# Design review of a nanobody against a Streptomyces DUF6881 protein

The starting design was a nanobody (VHH) modelled against a DUF6881 domain-containing protein from Streptomyces, which it met mainly through its CDR2 loop. All structures and binding outcomes here came from computation, and none was measured.

Target sequence: MERAKFVEYWKVDWLHDFQNEPTRFYSEIGHDGYEVRKIQHYRDGRRLKADEFHESAEIGLSEIPVGAIEDVASQPDFAACLINREEFEQAWQSASWSTGVSGSPSKET

Starting nanobody: QLQLVESGGGLVQAGGSMRLSCAASRNIRNFVMGWHRQAPGKQRELVAKINPLSRGYADSVKGRFTISRDNTKNTVYLQMNSLKVEDTAVYYCAALEDGDKYEYWGQGTQVTVSS

Here is the predicted structure of the unmutated complex.
């Protein structure tokens, strides 16, 4: 039985030239290595968040264990570091849901 | 130049499962890859997408479809479970290398879900 009480919080910057893809990610990694919460920051200033019950085409949780942060940080277009819960929660509080609420993805029919 | 070839489509009964594959002609590690679908008379819609750090799904397929990638095989997959008649469409694999527009498209594979 793994000792899965330790939660990690990640901040990852992704360097790219896409206009509509996120440039910064915050992740809460649960005791089993899966993401349990995520925040994405965009070039236009949007800050979207997701959890198990609030996902969309724009933001969703990893469906596999995320692995070691060092594997992300070793890639040339990424900068990654561990952060504490306080920094994660501040980012979480400033982010918006991407689904079904005010500012929802709108009903594009 | 990137070439994409879809496979795995066909006829399936409602409630069934099917896996689509998208073979790429070169490494796709840093691409934004997506599956789109187009039913007759409808506009093409994004179904699922994957980038190096994230995955996303349209509301209509969330919980039933899973996008994944095998970089050693240069292949993207769409696992489709609990299929419904309304999932009937031509499914296209697409890739974004730079910019905001999908620049590379496969020719599509037909998925038909019968009741």

Numbering is sequential along each chain and follows no antibody scheme.

In CDR2, Asn51, Pro52 and Leu53 lay against a hydrophobic patch formed by the target's strand residues Val12, Trp14, Phe25 and Phe78. The backbones of binder Arg55 and Tyr57 hydrogen-bonded to a target loop at Gly60 and Ala57, while binder Lys49 formed a salt bridge with target Glu21. Val32 in CDR1 and Leu96 in CDR3 rested against target Phe18. This design served as the first running best.

## Round 1: phenylalanine in place of Pro52, alanine in place of Asp98

The Phe52 and Ala98 variant was predicted to bind more weakly than the start. Binder Pro52 had nestled against target Trp14 and Phe78, while Asp98 in CDR3 sat near the like-charged target Asp17. The variant could not be placed reliably, so it remained an inference that losing the compact proline outweighed any relief of repulsion.

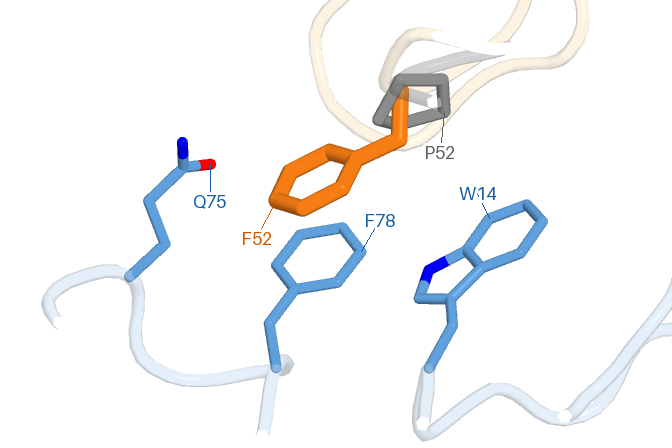
Phenylalanine (orange) in place of Pro52 (gray), laid onto the earlier design's pose, with target Trp14, Gln75 and Phe78 (blue). Only one of the repeated predictions is pictured each time, with dashes for its possible hydrogen bonds; the text goes by what most predictions agree on, which may be fewer bonds.

## Round 2: tyrosine in place of Asn51, tryptophan in place of Glu97

Introducing these aromatic residues was computed to be unfavorable. Binder Asn51 had touched target Trp14 and hydrogen-bonded to Glu21, whereas binder Glu97 only grazed target Phe18. No dependable complex emerged. Tyrosine may have been too large for the space, though the tryptophan could also have interfered.

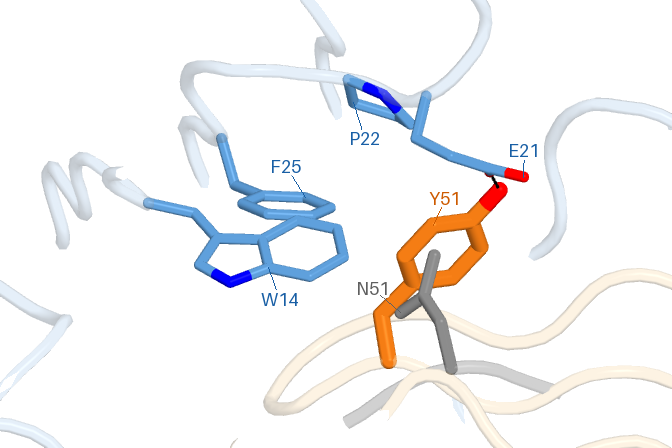
Tyrosine in place of Asn51, with target Trp14, Glu21, Pro22 and Phe25.

## Round 3: glutamine in place of Leu53, tyrosine in place of Ser54, methionine in place of Arg55

With these three CDR2 changes, the nanobody was expected to be a weaker binder. Its Leu53 had covered target Val12, Phe25 and Phe78, its Ser54 had hydrogen-bonded to target Lys38 and Gln40, and its Arg55 had paired with target Glu63. The new contacts were uncertain, but polar glutamine plausibly suited the hydrophobic patch poorly.

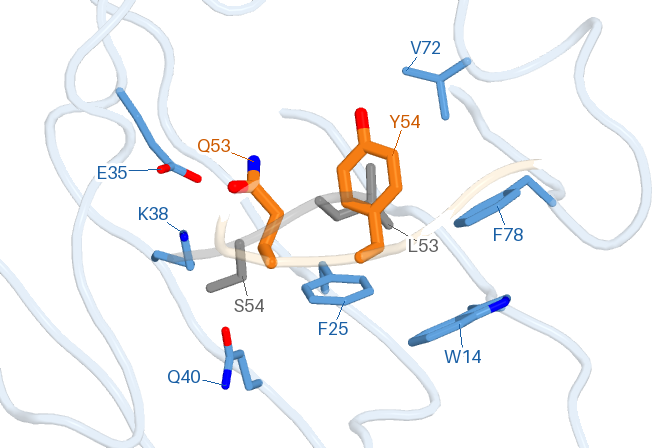
Glutamine in place of Leu53 and tyrosine in place of Ser54, with target Phe25, Lys38, Gln40 and Phe78.

## Round 4: histidine in place of Ser54, serine in place of Gly99

His54 together with Ser99 was expected to reduce affinity. Binder Gly99 had only brushed target Asp17 and Phe18. The variant's position was unresolved, but a histidine ring may not have fitted where the serine hydroxyl had reached target Lys38 and Gln40.

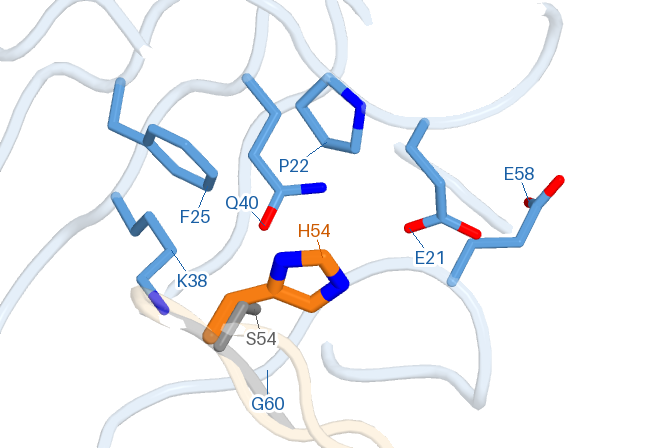
Histidine in place of Ser54, with target Phe25, Lys38 and Gln40.

## Round 5: methionine in place of Lys49, tyrosine in place of Gly56

Weaker binding was predicted for Met49 with Tyr56. Uncharged methionine could not replace the lysine's salt bridge to target Glu21, and tyrosine added bulk where binder Gly56 had skimmed target Ser56 and Ala57. Either might have been responsible, and no trustworthy structure distinguished them.

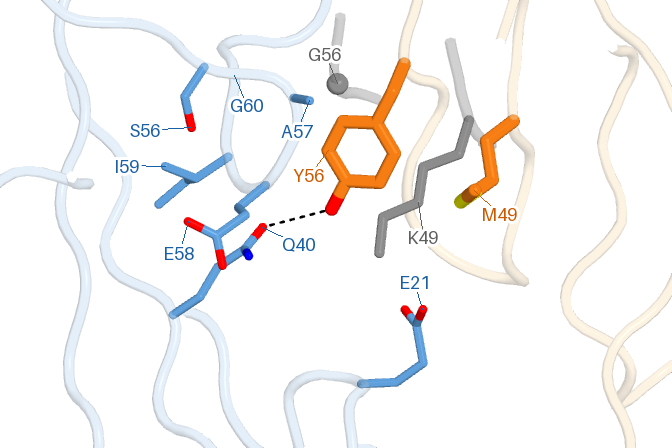
Tyrosine in place of Gly56 and methionine in place of Lys49, with target Glu21, Ser56 and Ala57.

## Round 6: leucine in place of Pro52, serine in place of Gly56

This pair of CDR2 changes was computed to be unfavorable, and its binding mode was unclear. Leucine preserved the hydrophobic character that had faced target Trp14 and Phe78. However, proline restricts a backbone and glycine permits unusual angles, so replacing both may have reshaped the loop.

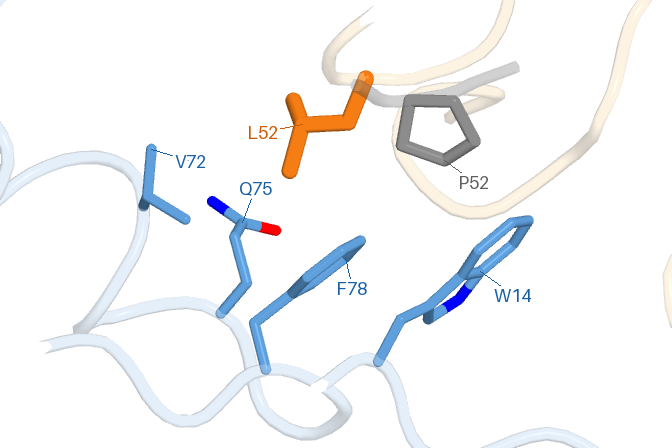
Leucine in place of Pro52, with target Trp14, Val72, Gln75 and Phe78.

## Round 7: isoleucine in place of both Pro52 and Gly99

The double isoleucine variant was predicted to bind more weakly, leaving the start as the running best. It had no well-defined placement. Another hydrophobic substitute for proline suggested that target Trp14 and Phe78 favored the ring's shape, although the CDR3 change clouded that reading.

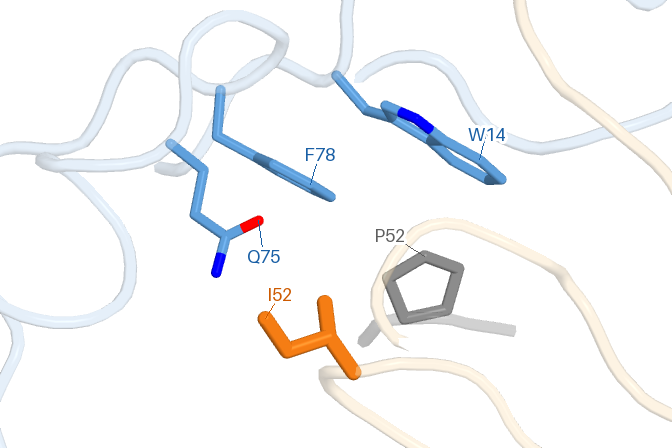
Isoleucine in place of Pro52, with target Trp14, Gln75 and Phe78.

## Round 8: leucine in place of both Arg55 and Lys101

The double leucine variant was predicted to bind more tightly and became the running best. Binder Leu55 gave up the salt bridge to target Glu63 and leaned against that residue instead, keeping the backbone hydrogen bond to target Gly60. CDR3 position 101 made no steady contact before or after, while binder Asp98 gained contact with target His16. The salt bridge appeared dispensable, but neither leucine could be credited alone.

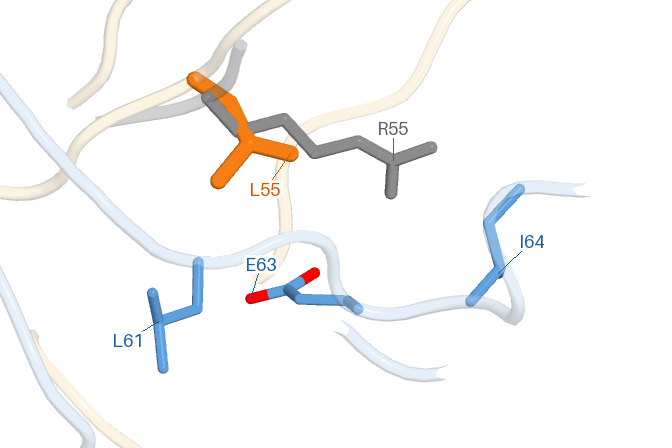
Leucine in place of Arg55, with target Leu61, Glu63 and Ile64.

## Round 9: arginine in place of Ser54, histidine in place of Glu103

Arg54 with His103 was expected to reduce affinity sharply, and no credible complex was obtained. Binder Glu103 had made only glancing contact with target Lys107. Arginine put a long, positive side chain where serine had bonded to target Lys38, so crowding and repulsion were both plausible.

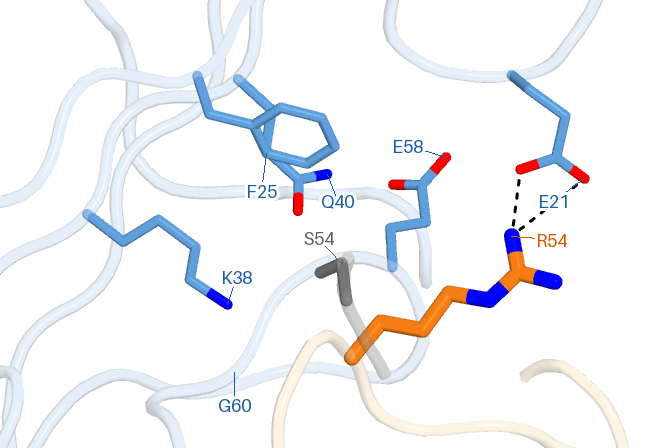
Arginine in place of Ser54, with target Phe25, Lys38, Gln40 and Glu58.

## Round 10: leucine in place of Pro52, aspartate in place of Ser54, serine in place of Asp98

This triple variant was expected to be a far weaker binder. It altered the proline against target Trp14 and Phe78, the serine bonded to target Lys38 and Gln40, and the aspartate lying along target His16, Asp17 and Phe18. Without a reliable model, the loss could not be apportioned.

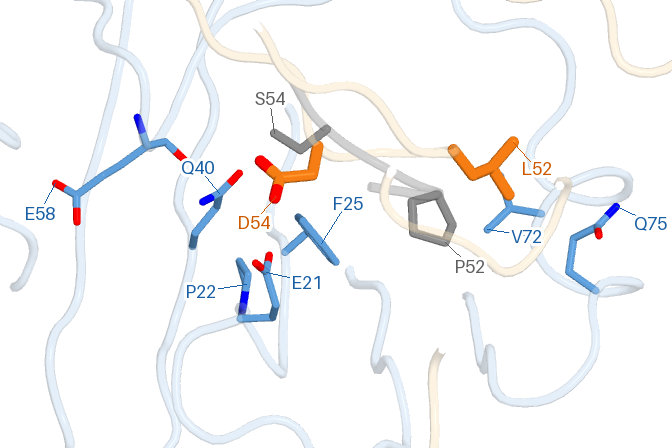
Aspartate in place of Ser54 and leucine in place of Pro52, with target Glu21, Phe25, Gln40 and Val72.

## Round 11: tryptophan in place of Ser54, glycine in place of Ala58

Combining Trp54 and Gly58 was computed to be strongly unfavorable. Binder Ala58 had scarcely reached target Ala57, whereas binder Ser54 had been hydrogen-bonded into the interface. The new arrangement was undetermined, but the bulky indole probably lacked room.

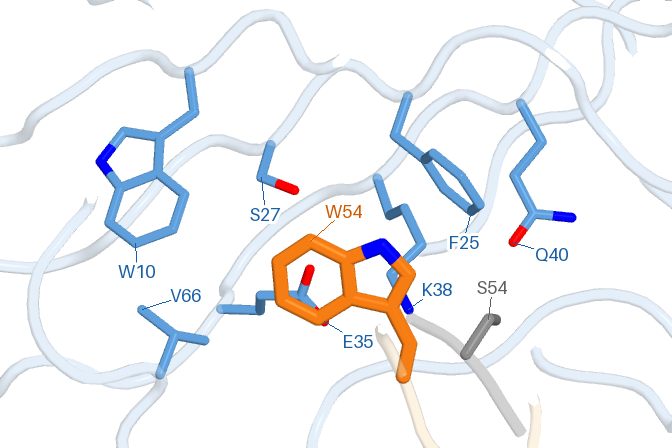
Tryptophan in place of Ser54, with target Trp10, Phe25, Lys38 and Gln40.

## Round 12: leucine in place of Asn51, isoleucine in place of Leu55

Leu51 with Ile55 was expected to enhance affinity, and both were carried forward. Binder Leu51 lost the hydrogen bond to target Glu21 but reached Pro22 as well as Trp14, and binder Ile55 kept its predecessor's contacts. Elsewhere, the nanobody's Leu53 gained target Val72, its Asp100 bonded to the backbone of target Gln19, and its Ser54 lost the bond to target Lys38. Broader hydrophobic contact may have outweighed the lost hydrogen bonds.

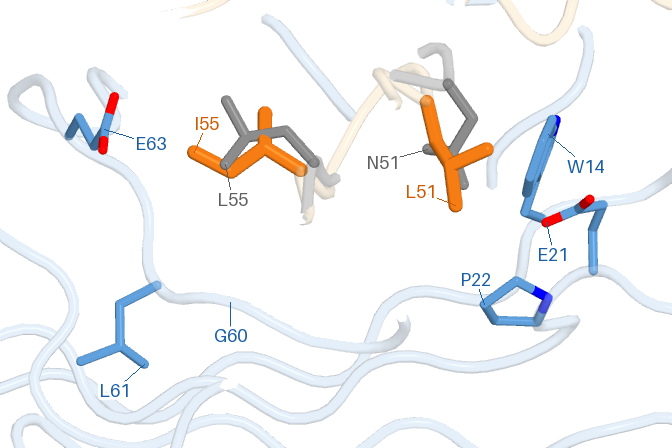
Isoleucine in place of Leu55 and leucine in place of Asn51, with target Trp14, Pro22, Gly60 and Glu63.

## Round 13: threonine in place of Val32, isoleucine in place of Leu96

Much weaker binding was predicted for Thr32 with Ile96. Both original residues had pressed against target Phe18, with the valine also touching target Glu21. The variant found no convincing placement. Since side-chain sizes hardly changed, the added hydroxyl or the shifted branch may have spoiled a close fit.

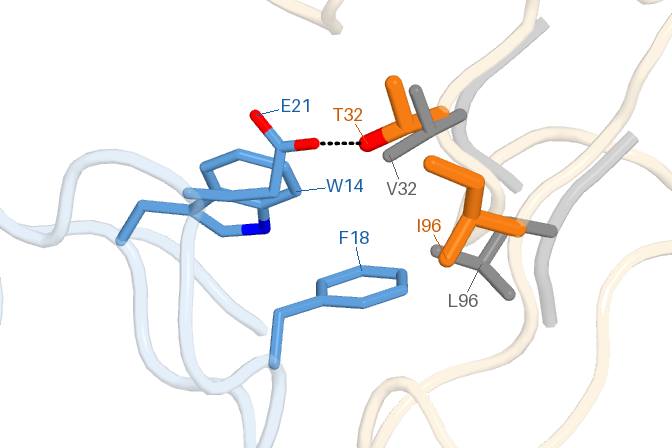
Threonine in place of Val32 and isoleucine in place of Leu96, with target Trp14, Phe18 and Glu21.

## Round 14: isoleucine in place of Arg29, alanine in place of Asp100

The Ile29 and Ala100 variant was expected to be a weaker binder. Either residue at CDR1 position 29 merely grazed target Gln75. Binder Asp100 had touched target Phe18 and bonded to the backbone of Gln19, while alanine held no lasting contact. That loss was a likely cause, despite added contact between binder Asp98 and target Asp17.

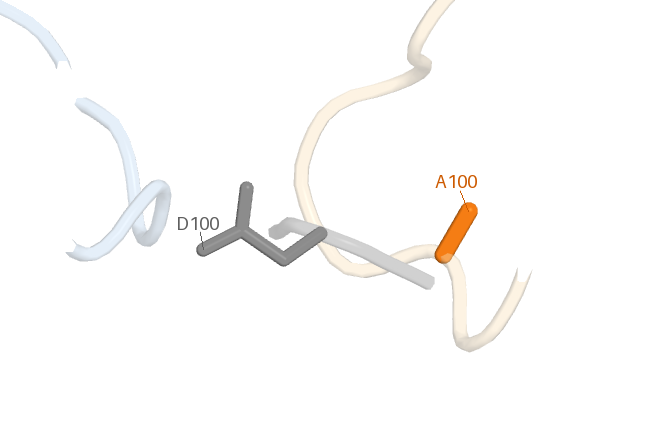
Alanine in place of Asp100, with the old binder laid onto the new pose and no target residue near enough to draw.

## Round 15: leucine in place of both Phe31 and Ile55, serine in place of Tyr102

Together, Leu31, Leu55 and Ser102 were computed to be favorable and entered the running best. Binder Leu55 kept the backbone bond to target Gly60 and the contact with Glu63, and also settled against Gly60. Binder positions 31 and 102 had no persistent target contact in either form, and binder Asp100 lost its bond to target Gln19. These contacts did not fully explain the gain.

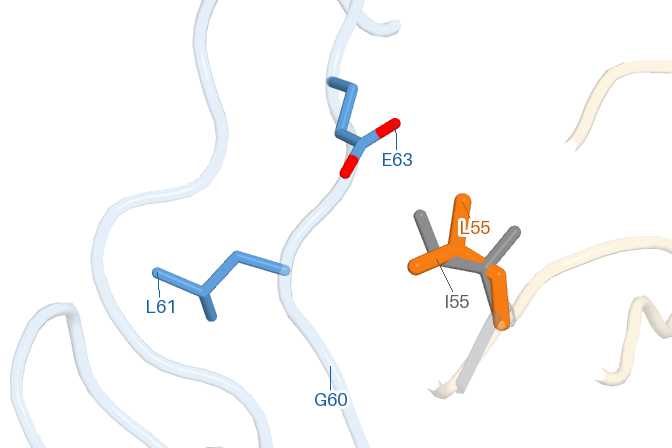
Leucine in place of Ile55, with target Gly60, Leu61 and Glu63.

## Round 16: threonine in place of Leu51, serine in place of Asp98

Thr51 with Ser98 was expected to reduce affinity greatly. The shorter threonine kept target Trp14 but lost Pro22. The serine removed the like-charge pairing with target Asp17 and still bonded to its backbone, but no longer lay against it. Although binder Arg29 engaged target Gln75 more closely, CDR2 seemed to loosen: Leu53 lost target Val72, Ser54 its bond to target Gln40, and Leu55 its packing against target Gly60.

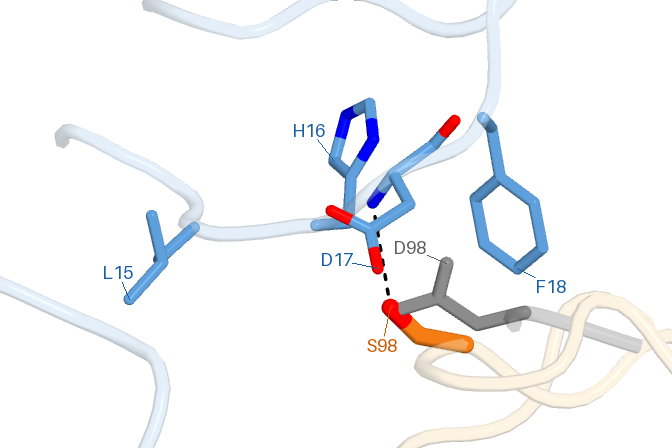
Serine in place of Asp98, with target Leu15, His16, Asp17 and Phe18.

## Round 17: lysine in place of Arg29, threonine in place of Tyr57

The Lys29 and Thr57 variant was predicted to bind far more weakly. The lysine, like the arginine, hardly met target Gln75. The threonine made backbone bonds to target Ser56 and Ala57 but lost tyrosine's hydrogen bond and packing with target Glu63. Binder Leu55 also lost its packing against target Gly60 and Glu63, and binder Leu53 its backbone bond to target Lys38, though binder Ser54 gained target Phe25. The tyrosine ring may have braced this stretch.

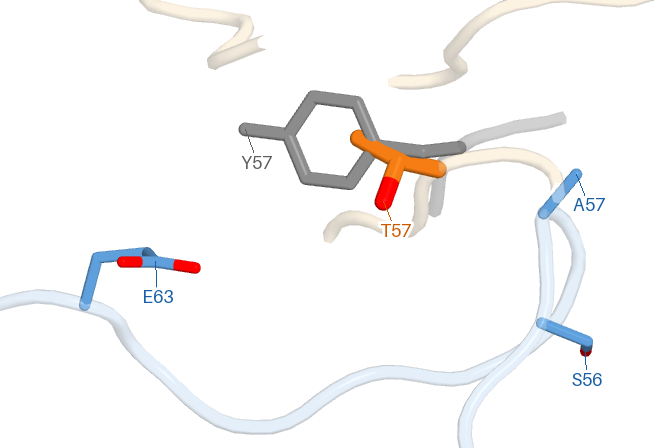
Threonine in place of Tyr57, with target Ser56, Ala57 and Glu63.

## The best design overall

The round 15 design ranked highest and was predicted to bind far more tightly than the start, with a confidently modelled interface. It carried leucine in place of Phe31, Asn51, Arg55 and Lys101, and serine in place of Tyr102. In this complex, binder Leu101 lay against target Phe18, and framework Lys62 formed a salt bridge with target Glu55.

Final nanobody: QLQLVESGGGLVQAGGSMRLSCAASRNIRNLVMGWHRQAPGKQRELVAKILPLSLGYADSVKGRFTISRDNTKNTVYLQMNSLKVEDTAVYYCAALEDGDLSEYWGQGTQVTVSS

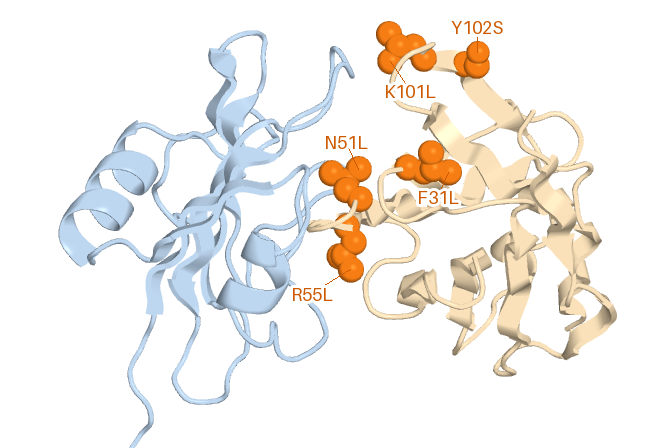
The whole final complex, with the target pale blue, the binder pale orange and side chains that differ from the start as orange spheres.

## What this target wants from a binder

The predictions favored a CDR2 presenting hydrophobic Leu51, Pro52 and Leu53 to the target's Trp14, Phe25 and Phe78 patch, followed by a small, polar Ser54 for target Gln40. Along the target's Ala57 to Glu63 loop, they favored backbone pairing supported by an aliphatic residue at binder position 55 and tyrosine at 57. The best models also kept the binder's positive Lys49 opposite target Glu21, its nonpolar Val32 and Leu96 around target Phe18, and its Asp98 despite the nearby target Asp17.

Predicted binding fell in variants that replaced the binder's Pro52 or Gly56, put bulk or charge at 54, made 32 or 53 polar, used tyrosine or threonine at 51, or shortened Tyr57. Because every round combined changes, these cautions were best supported where they recurred, at Pro52 and Ser54.